The target is a response regulator transcription factor from a Flavobacteriales bacterium.

Target sequence: MPAILNAEQSMVYCVIIEDQPAAAEVIQHILDKNFTDLKVAGIARNSEEGVKLIRSKSPDLVLTDVELPGGSGFDVLNMTSDQFY

Starting nanobody, numbered sequentially along the chain: QVQLQESGGGLVQTGGSLRLSCKASGRFHNLLDMAWSRQAPGKQREFVASIDWSDSDTYYSGSVKGRFTVSRDNAKETVYLQMNDLKPEDSAVYYCAAVEDLFFPGSPFIQIYWGRGTQVTVSS

Folding the sequences together gives this model.
Amino acid sequence: MPAILNAEQSMVYCVIIEDQPAAAEVIQHILDKNFTDLKVAGIARNSEEGVKLIRSKSPDLVLTDVELPGGSGFDVLNMTSDQFY
Amino acid sequence: QVQLQESGGGLVQTGGSLRLSCKASGRFHNLLDMAWSRQAPGKQREFVASIDWSDSDTYYSGSVKGRFTVSRDNAKETVYLQMNDLKPEDSAVYYCAAVEDLFFPGSPFIQIYWGRGTQVTVSS
């Protein structure tokens, strides 16, 4: 379970799924505040791209917008849950 | 689903004050942060202020520190932004954001919600 990420000394790899590039600074601030030693492994701009990126990068953490082109954050979770649970 | 609703925007003169509020409709599973951002025409959306929901620690961008105060309602998922000594460069659409663990605390999935924005216009 990656739930212990803030207590670990190892790097946390995160995938971001956000269709608005203007939101990137705000998202980065939130990630930096909540996690130490975090690296963004990639940014996807829709649900389909997000699923592919999660499968290829095997991140510890996914930050997703609730509403995405082509689906929702729930769709991404459902299609990638086997990589986390 | 949770929706965020900003209010309190409007037209104000330089040196004036406004108080924004952002109310969540519904309940979060595990709220981590609520935050304010803003976007002026032709510029990227920038971070303004945030409040950590676990300990109420606050964070500010350098451009607003000392003039703006973020606060929360202890009983509700509501955040406020008190904006004092407003300047024309503060004119923007102000957006509320909320970030939570999806489903359970410590989930590998974090979800961000964006409000629809409220316009603040500071005249000379």

All structures and binding effects described here are computed, not measured.

What does D33->A/S107->D/F109->L do to the starting nanobody?

Result: The variant ranks far lower, and the parent sequence stays. In the parent, D33 in CDR1 forms a salt bridge with target K33 and a hydrogen bond to target N34. In CDR3, S107 only grazes the target, while F109 rests against target V62, L77 and F84. The variant cannot be placed reliably, so lost charge pairing and reduced hydrophobic bulk are only possible causes.

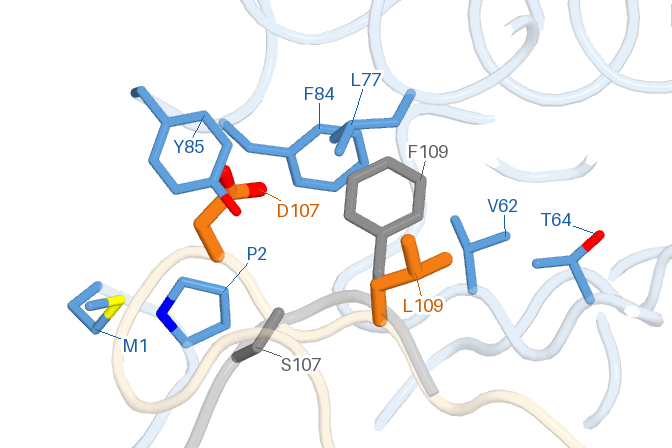
F109->L and S107->D overlaid on the parent's pose, with old side chains gray, new ones orange, and target residues including V62, L77, F84 and Y85 blue. Each close-up shows one of several predicted models, with close polar atoms joined by dashes; the discussion ignores those that don't recur across predictions.

How does the CDR3 pair F109->I/Q111->W fare?

Result: It is predicted to destabilize the complex and is dropped. W111 reaches target T64, G73 and F74 as well as V66, but I109 retains only target L77, giving up V62 and F84. Binder F103 also loses target L77. The added surface at 111 may not compensate for the missing ring at 109.

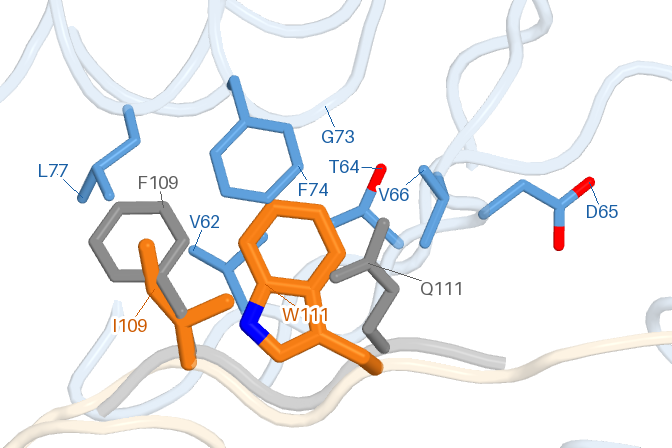
Q111->W and F109->I beside target V62, T64, V66, F74 and L77.

What follows from D33->V/I112->Q, in CDR1 and CDR3?

Result: The pair ranks lower and is not kept. V33 trades the salt bridge and hydrogen bond for packing against target I30 and N34. Q112 gains a hydrogen bond to target E18 but loses the backbone bond to target V66. Either the missing charge or a polar amide beside the nonpolar target I27 and L63 could be responsible.

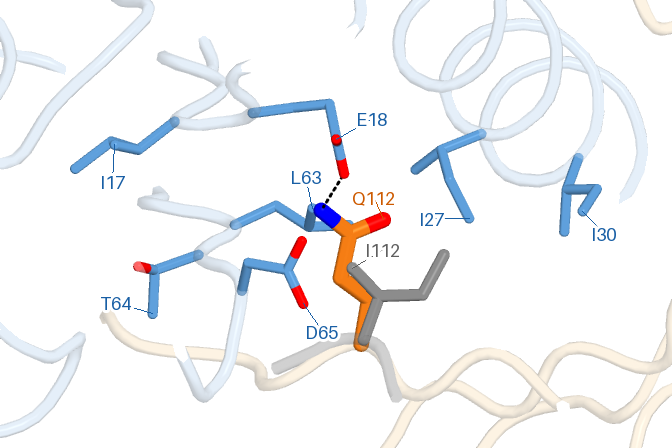
I112->Q among target E18, I27, L63 and D65.

What happens with I110->L alone, in CDR3?

Result: This mutation is predicted to be beneficial and enters the parent sequence. Like isoleucine, leucine lies against target F35, L61 and L63 while its backbone pairs with target V62 and T64. Nearby, binder I112 gains contact with target I27. Moving the side-chain branch one carbon outward may improve the fit, though the unchanged partners at 110 offer no clear explanation.

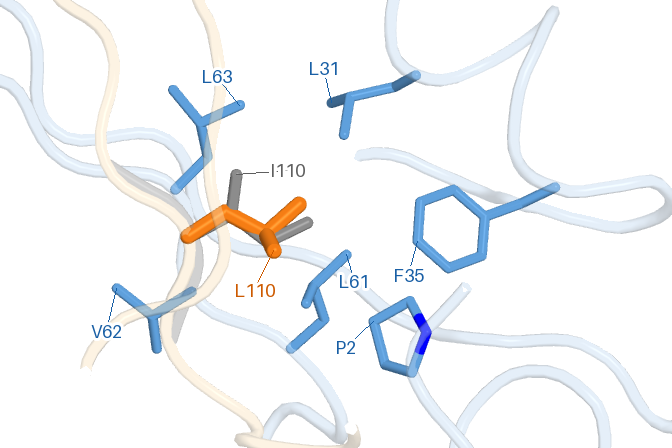
I110->L with target F35, L61, V62 and L63.

How does P108->L/F109->W, just before that leucine, compare?

Result: The pair is predicted to stabilize the complex, and both mutations are carried forward. L108 keeps the backbone bond to target V62 and the contact with F84, but leaves Y85. W109 retains the phenylalanine's partners and adds target I54, T64 and V76. The larger ring plausibly fills this mostly hydrophobic patch more completely, although the round does not separate the two mutations.

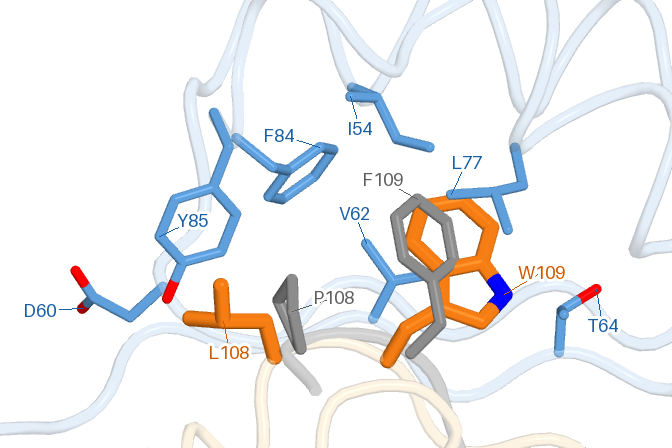
F109->W and P108->L near target I54, V62, T64, L77 and F84.

What about two histidines, Y59->H/I112->H?

Result: They are predicted to be strongly deleterious and are discarded. In CDR2, H59 keeps target K33 but loses target H29, and the hydrogen bonds from binder F47 and S50 to that helix disappear. H112 bonds to target E18 but loses the backbone pairing with target V66, as glutamine did. The repetition suggests that a polar residue at 112 disturbs the strand pairing.

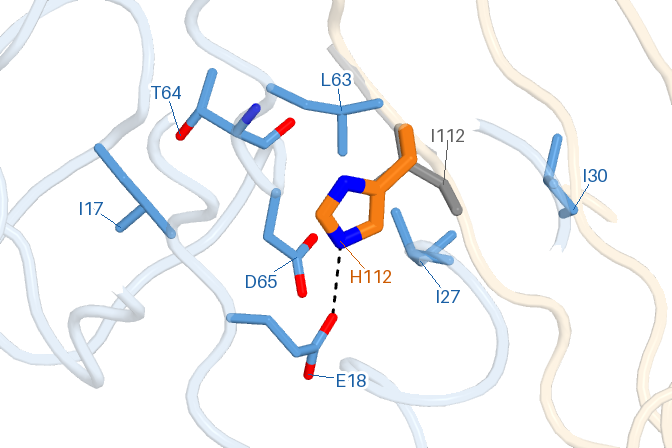
I112->H surrounded by target E18, I27, L63, T64 and D65.

Where does S50->N/Y59->H/L108->I rank?

Result: It ranks lower than the parent sequence, which is retained. In CDR2, N50 lacks serine's hydrogen bond to target H29, and H59 only brushes that residue, whereas tyrosine lay against both it and target K33. Binder D33 also loses its bond to target N34. I108 exchanges target F84 for L61 and adds a backbone bond to target D60, so the looser hold on the helix seems the likelier cost.

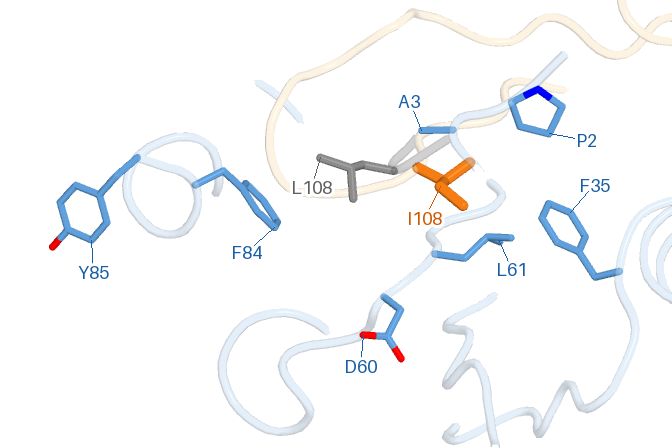
L108->I near target D60, L61 and F84.

What is the effect of L110->Y/I112->L?

Result: The pair is predicted to destabilize the complex greatly and is set aside. Both parent residues make backbone bonds along target V62 to V66, and L110 nestles among target F35, L61 and L63. No dependable structure emerges for the variant. Tyrosine may be too large or polar for that site, but this round alone cannot assign the blame.

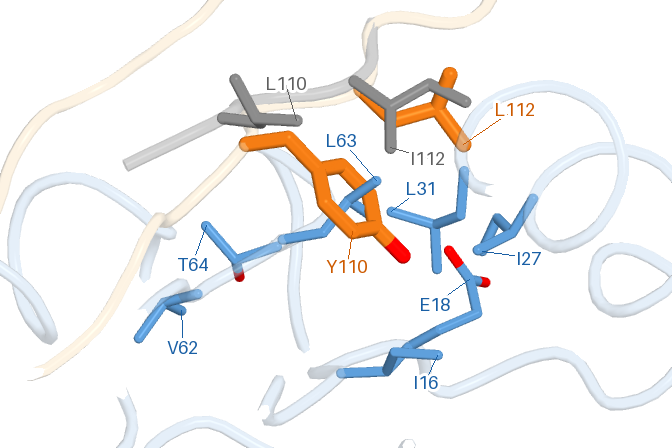
L110->Y and I112->L overlaid on the parent's pose, with target I27, L31, V62, L63 and T64.

What does S107->N do on its own?

Result: It is predicted to be neutral, and serine stays. S107 has no lasting contact with the target, and asparagine only skims target L61. Exchanging small polar residues at the edge of the interface appears to matter little.

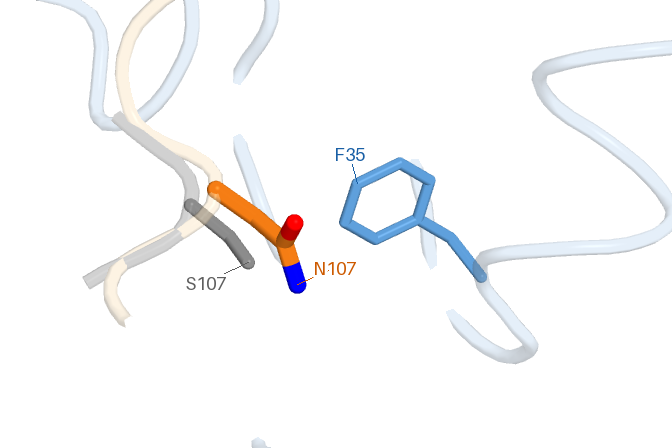
S107->N shown with target F35.

How does the design respond to L32->I/V99->G/W109->T?

Result: It ranks far lower, so none of these mutations is kept. In the parent sequence, L32 in CDR1 has no regular partner, V99 in CDR3 touches target I30, and W109 spans the patch around target V62 and L77. The variant's position on the target is uncertain. Removing so much nonpolar surface at 99 and 109 is a plausible cause, and glycine could also loosen the loop.

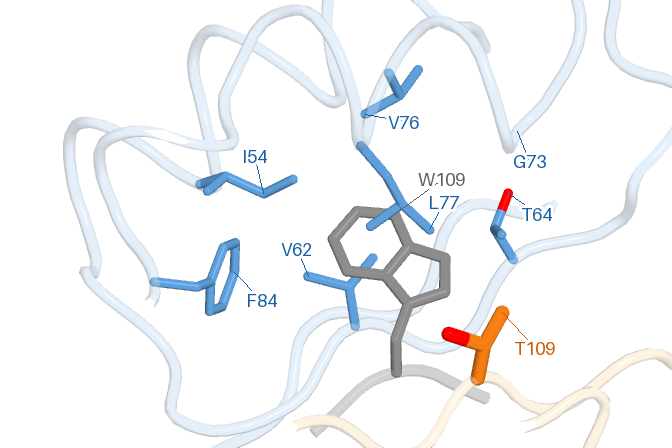
W109->T with target I54, V62, V76, L77 and F84.

What comes of F104->A/S107->R/I112->L, all in CDR3?

Result: The combination ranks higher and becomes the parent sequence. A104 replaces a ring that no longer has a stable target contact. R107 hydrogen-bonds to the backbone of target P59 and lies against target D60, where a positive charge should be welcome. L112 keeps the backbone bonds to target T64 and V66 while adding contact with target I27 and L63. The credit cannot be divided, but leucine's acceptance here points to tyrosine as the problem in L110->Y/I112->L.

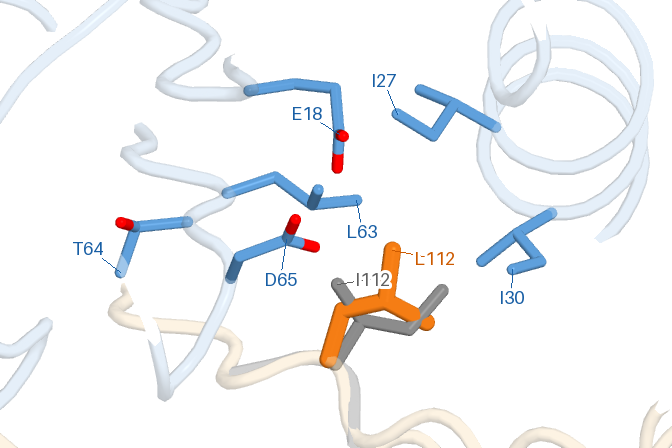
I112->L beside target I27, L63, T64 and D65.

How do the binder mutations H29->E/P105->G/Q111->L fare?

Result: Together they are predicted to be beneficial, and all are carried forward. Binder position 29, in CDR1, makes no sustained contact before or after, and G105 in CDR3 only grazes target S81. L111 leaves the glutamine's partners, target T64 and G73, for the ring of target F74, a natural match for leucine. Binder L102 shifts from target F74 to L77 and Y85, and binder A104 settles against target L77.

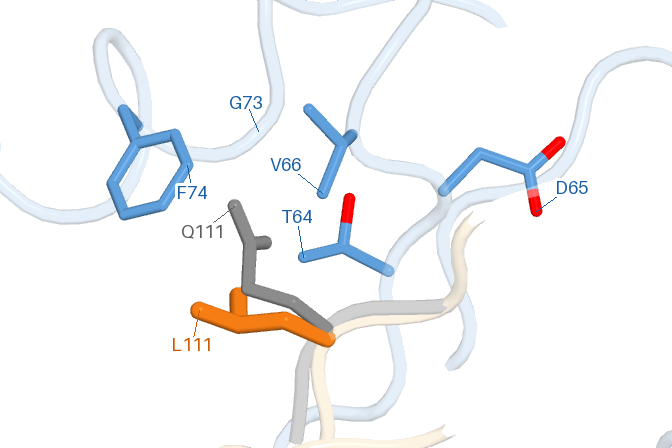
Q111->L near target T64, G73 and F74.

What does the single reversal L111->Q show?

Result: It is predicted to destabilize the complex, so leucine remains. Glutamine touches target G73 instead of F74. Binder L102 also loses target Y85, and binder R107 loses a hydrogen bond to the backbone of target T80. Because this round isolates position 111, it supports a contribution from leucine itself, probably through hydrophobic contact with target F74.

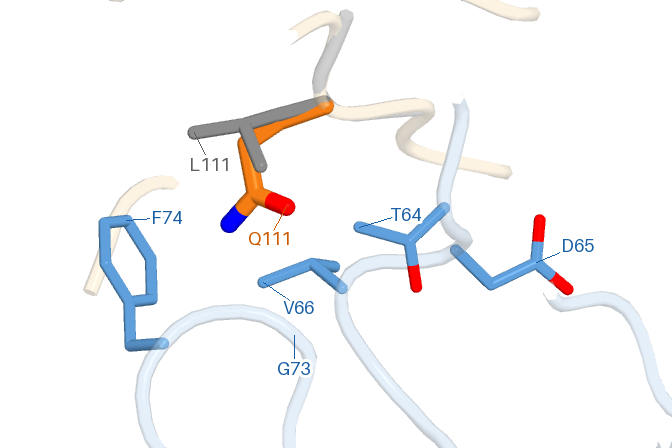
L111->Q near target T64, V66, G73 and F74.

What changes with A104->K in CDR3?

Result: The variant ranks about level with the parent sequence and is not adopted. Lysine keeps alanine's contact with target L77 and adds target S81, while binder L102 loses target Y85. The site may be exposed enough for the charged tip to remain in water.

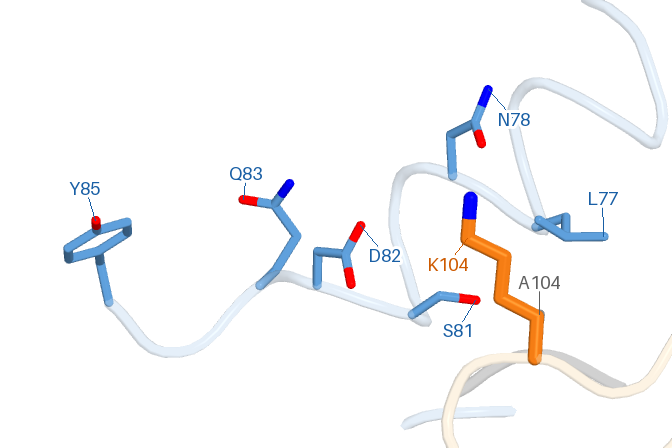
A104->K alongside target L77, S81 and Y85.

How does Y59->W in CDR2 compare?

Result: The mutation is predicted to be neutral, and tyrosine is retained. Both rings lie against target H29 and K33. Tryptophan finds no new partner, which suggests that tyrosine already covers the useful surface of the helix here.

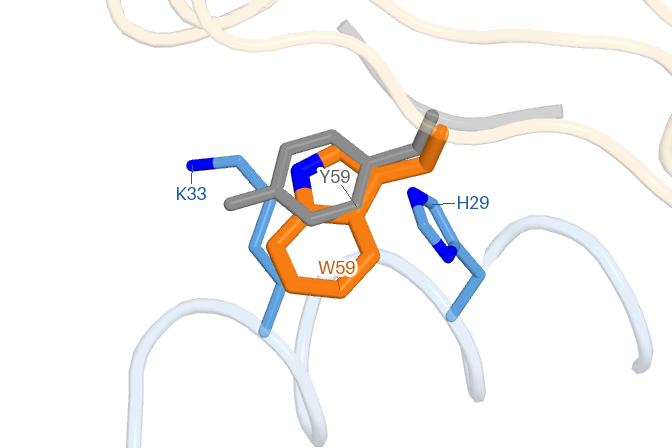
Y59->W facing target H29 and K33.

What happens with G105->S/R107->N/W109->E in CDR3?

Result: This set is predicted to be deleterious and is dropped. S105 picks up target Y85, and N107 touches target F84 but lacks arginine's bonds to the backbone of target P59 and T80. E109 keeps only target L77 from the tryptophan's broad footprint. Placing a carboxylate on a hydrophobic patch is probably costly, and losing the arginine may add to the penalty.

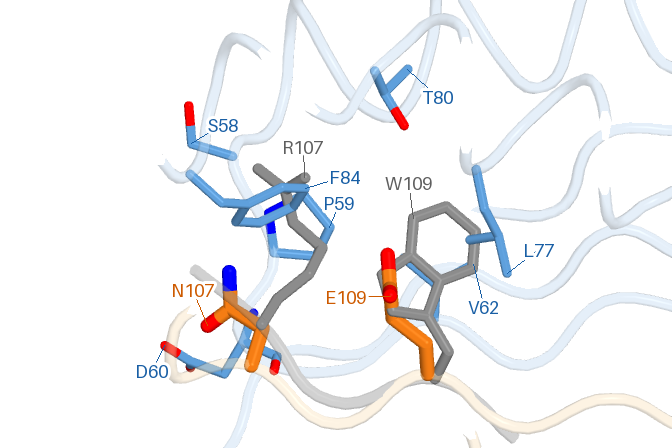
W109->E and R107->N with target P59, D60, V62, L77, T80 and F84.

Where does V99->I/L108->I/W109->Y leave the design?

Result: It ranks about the same, and the parent sequence is unchanged. I99 touches target I30 as valine does. I108 preserves the backbone bonds and the contact with target L61, exchanging target P2 and F35 for L5. Y109 keeps target V62 and L77 and loses I54, T64 and V76, but it touches target S81 and hydrogen-bonds to T80. These polar contacts may offset the smaller ring.

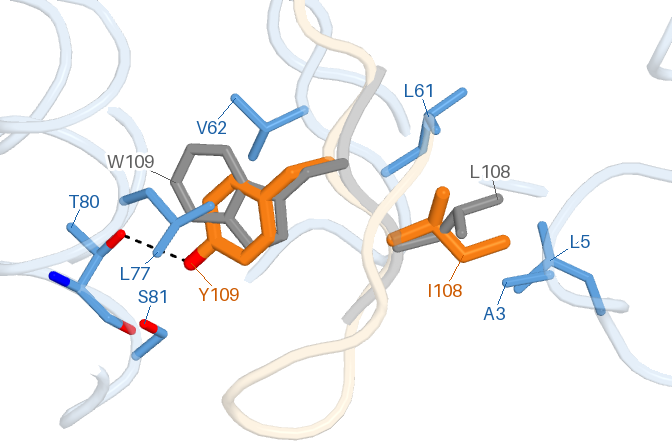
W109->Y and L108->I among target L5, L61, V62, L77, T80 and S81.

What is the effect of F103->R in CDR3?

Result: It is predicted to be neutral and is not carried forward. In this parent sequence, F103 makes only glancing contact with target Q83 and Y85, and arginine does no more with target I4. Such indifference to very different chemistry suggests a peripheral position.

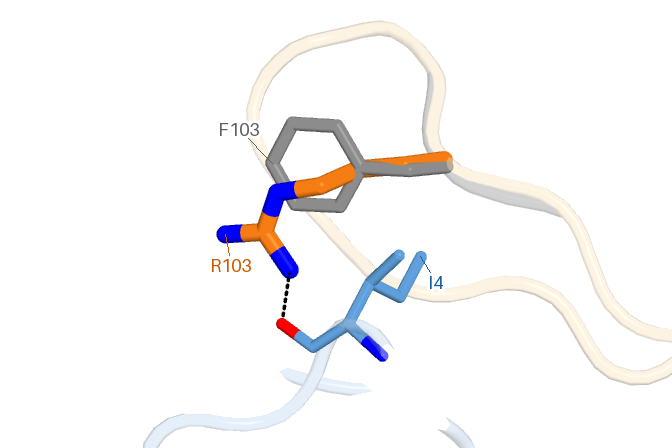
F103->R shown with target I4.

Which design ranks highest overall?

It is the parent sequence established by H29->E/P105->G/Q111->L. It ranks far higher than the starting nanobody, its interface is predicted with confidence, and its full set of mutations is H29->E/F104->A/P105->G/S107->R/P108->L/F109->W/I110->L/Q111->L/I112->L.

Final sequence: QVQLQESGGGLVQTGGSLRLSCKASGRFENLLDMAWSRQAPGKQREFVASIDWSDSDTYYSGSVKGRFTVSRDNAKETVYLQMNDLKPEDSAVYYCAAVEDLFAGGRLWLLLYWGRGTQVTVSS

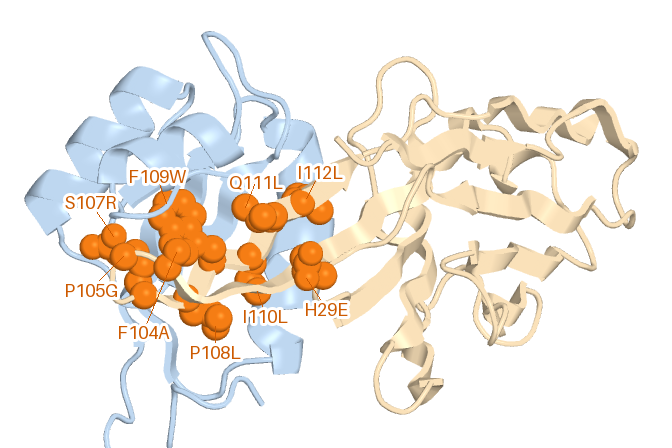
The whole final complex, with the target pale blue, the binder pale orange and the side chains that differ from the start as orange spheres.

What does this target want from a binder?

The predictions favor a hydrophobic CDR3 strand, binder residues 108 to 112, whose backbone pairs with target D60, V62, T64 and V66. The clearest evidence, from single mutations, supports leucine at 110 against target F35, L61 and L63, and leucine at 111 against target F74. Combined mutations suggest a large aromatic at 109, tryptophan or possibly tyrosine, over target V62 and L77. They also point to aliphatic residues at 108 and 112, and perhaps arginine at 107 beside target P59 and D60.

On the target helix, the predictions favor keeping binder D33 and D52 paired with target K33, binder S50 bonded to target H29, a large aromatic at 59, and valine or isoleucine at 99 against target I30. Binder positions 103 and 104 appear tolerant.

The choices to avoid are a smaller nonaromatic or charged residue at 109, tyrosine at 110, polar residues at 112, and removal of the acid at 33, although each appears only alongside other mutations. A new side-chain hydrogen bond does not by itself signal a better design, particularly when backbone pairing or hydrophobic coverage is lost with it.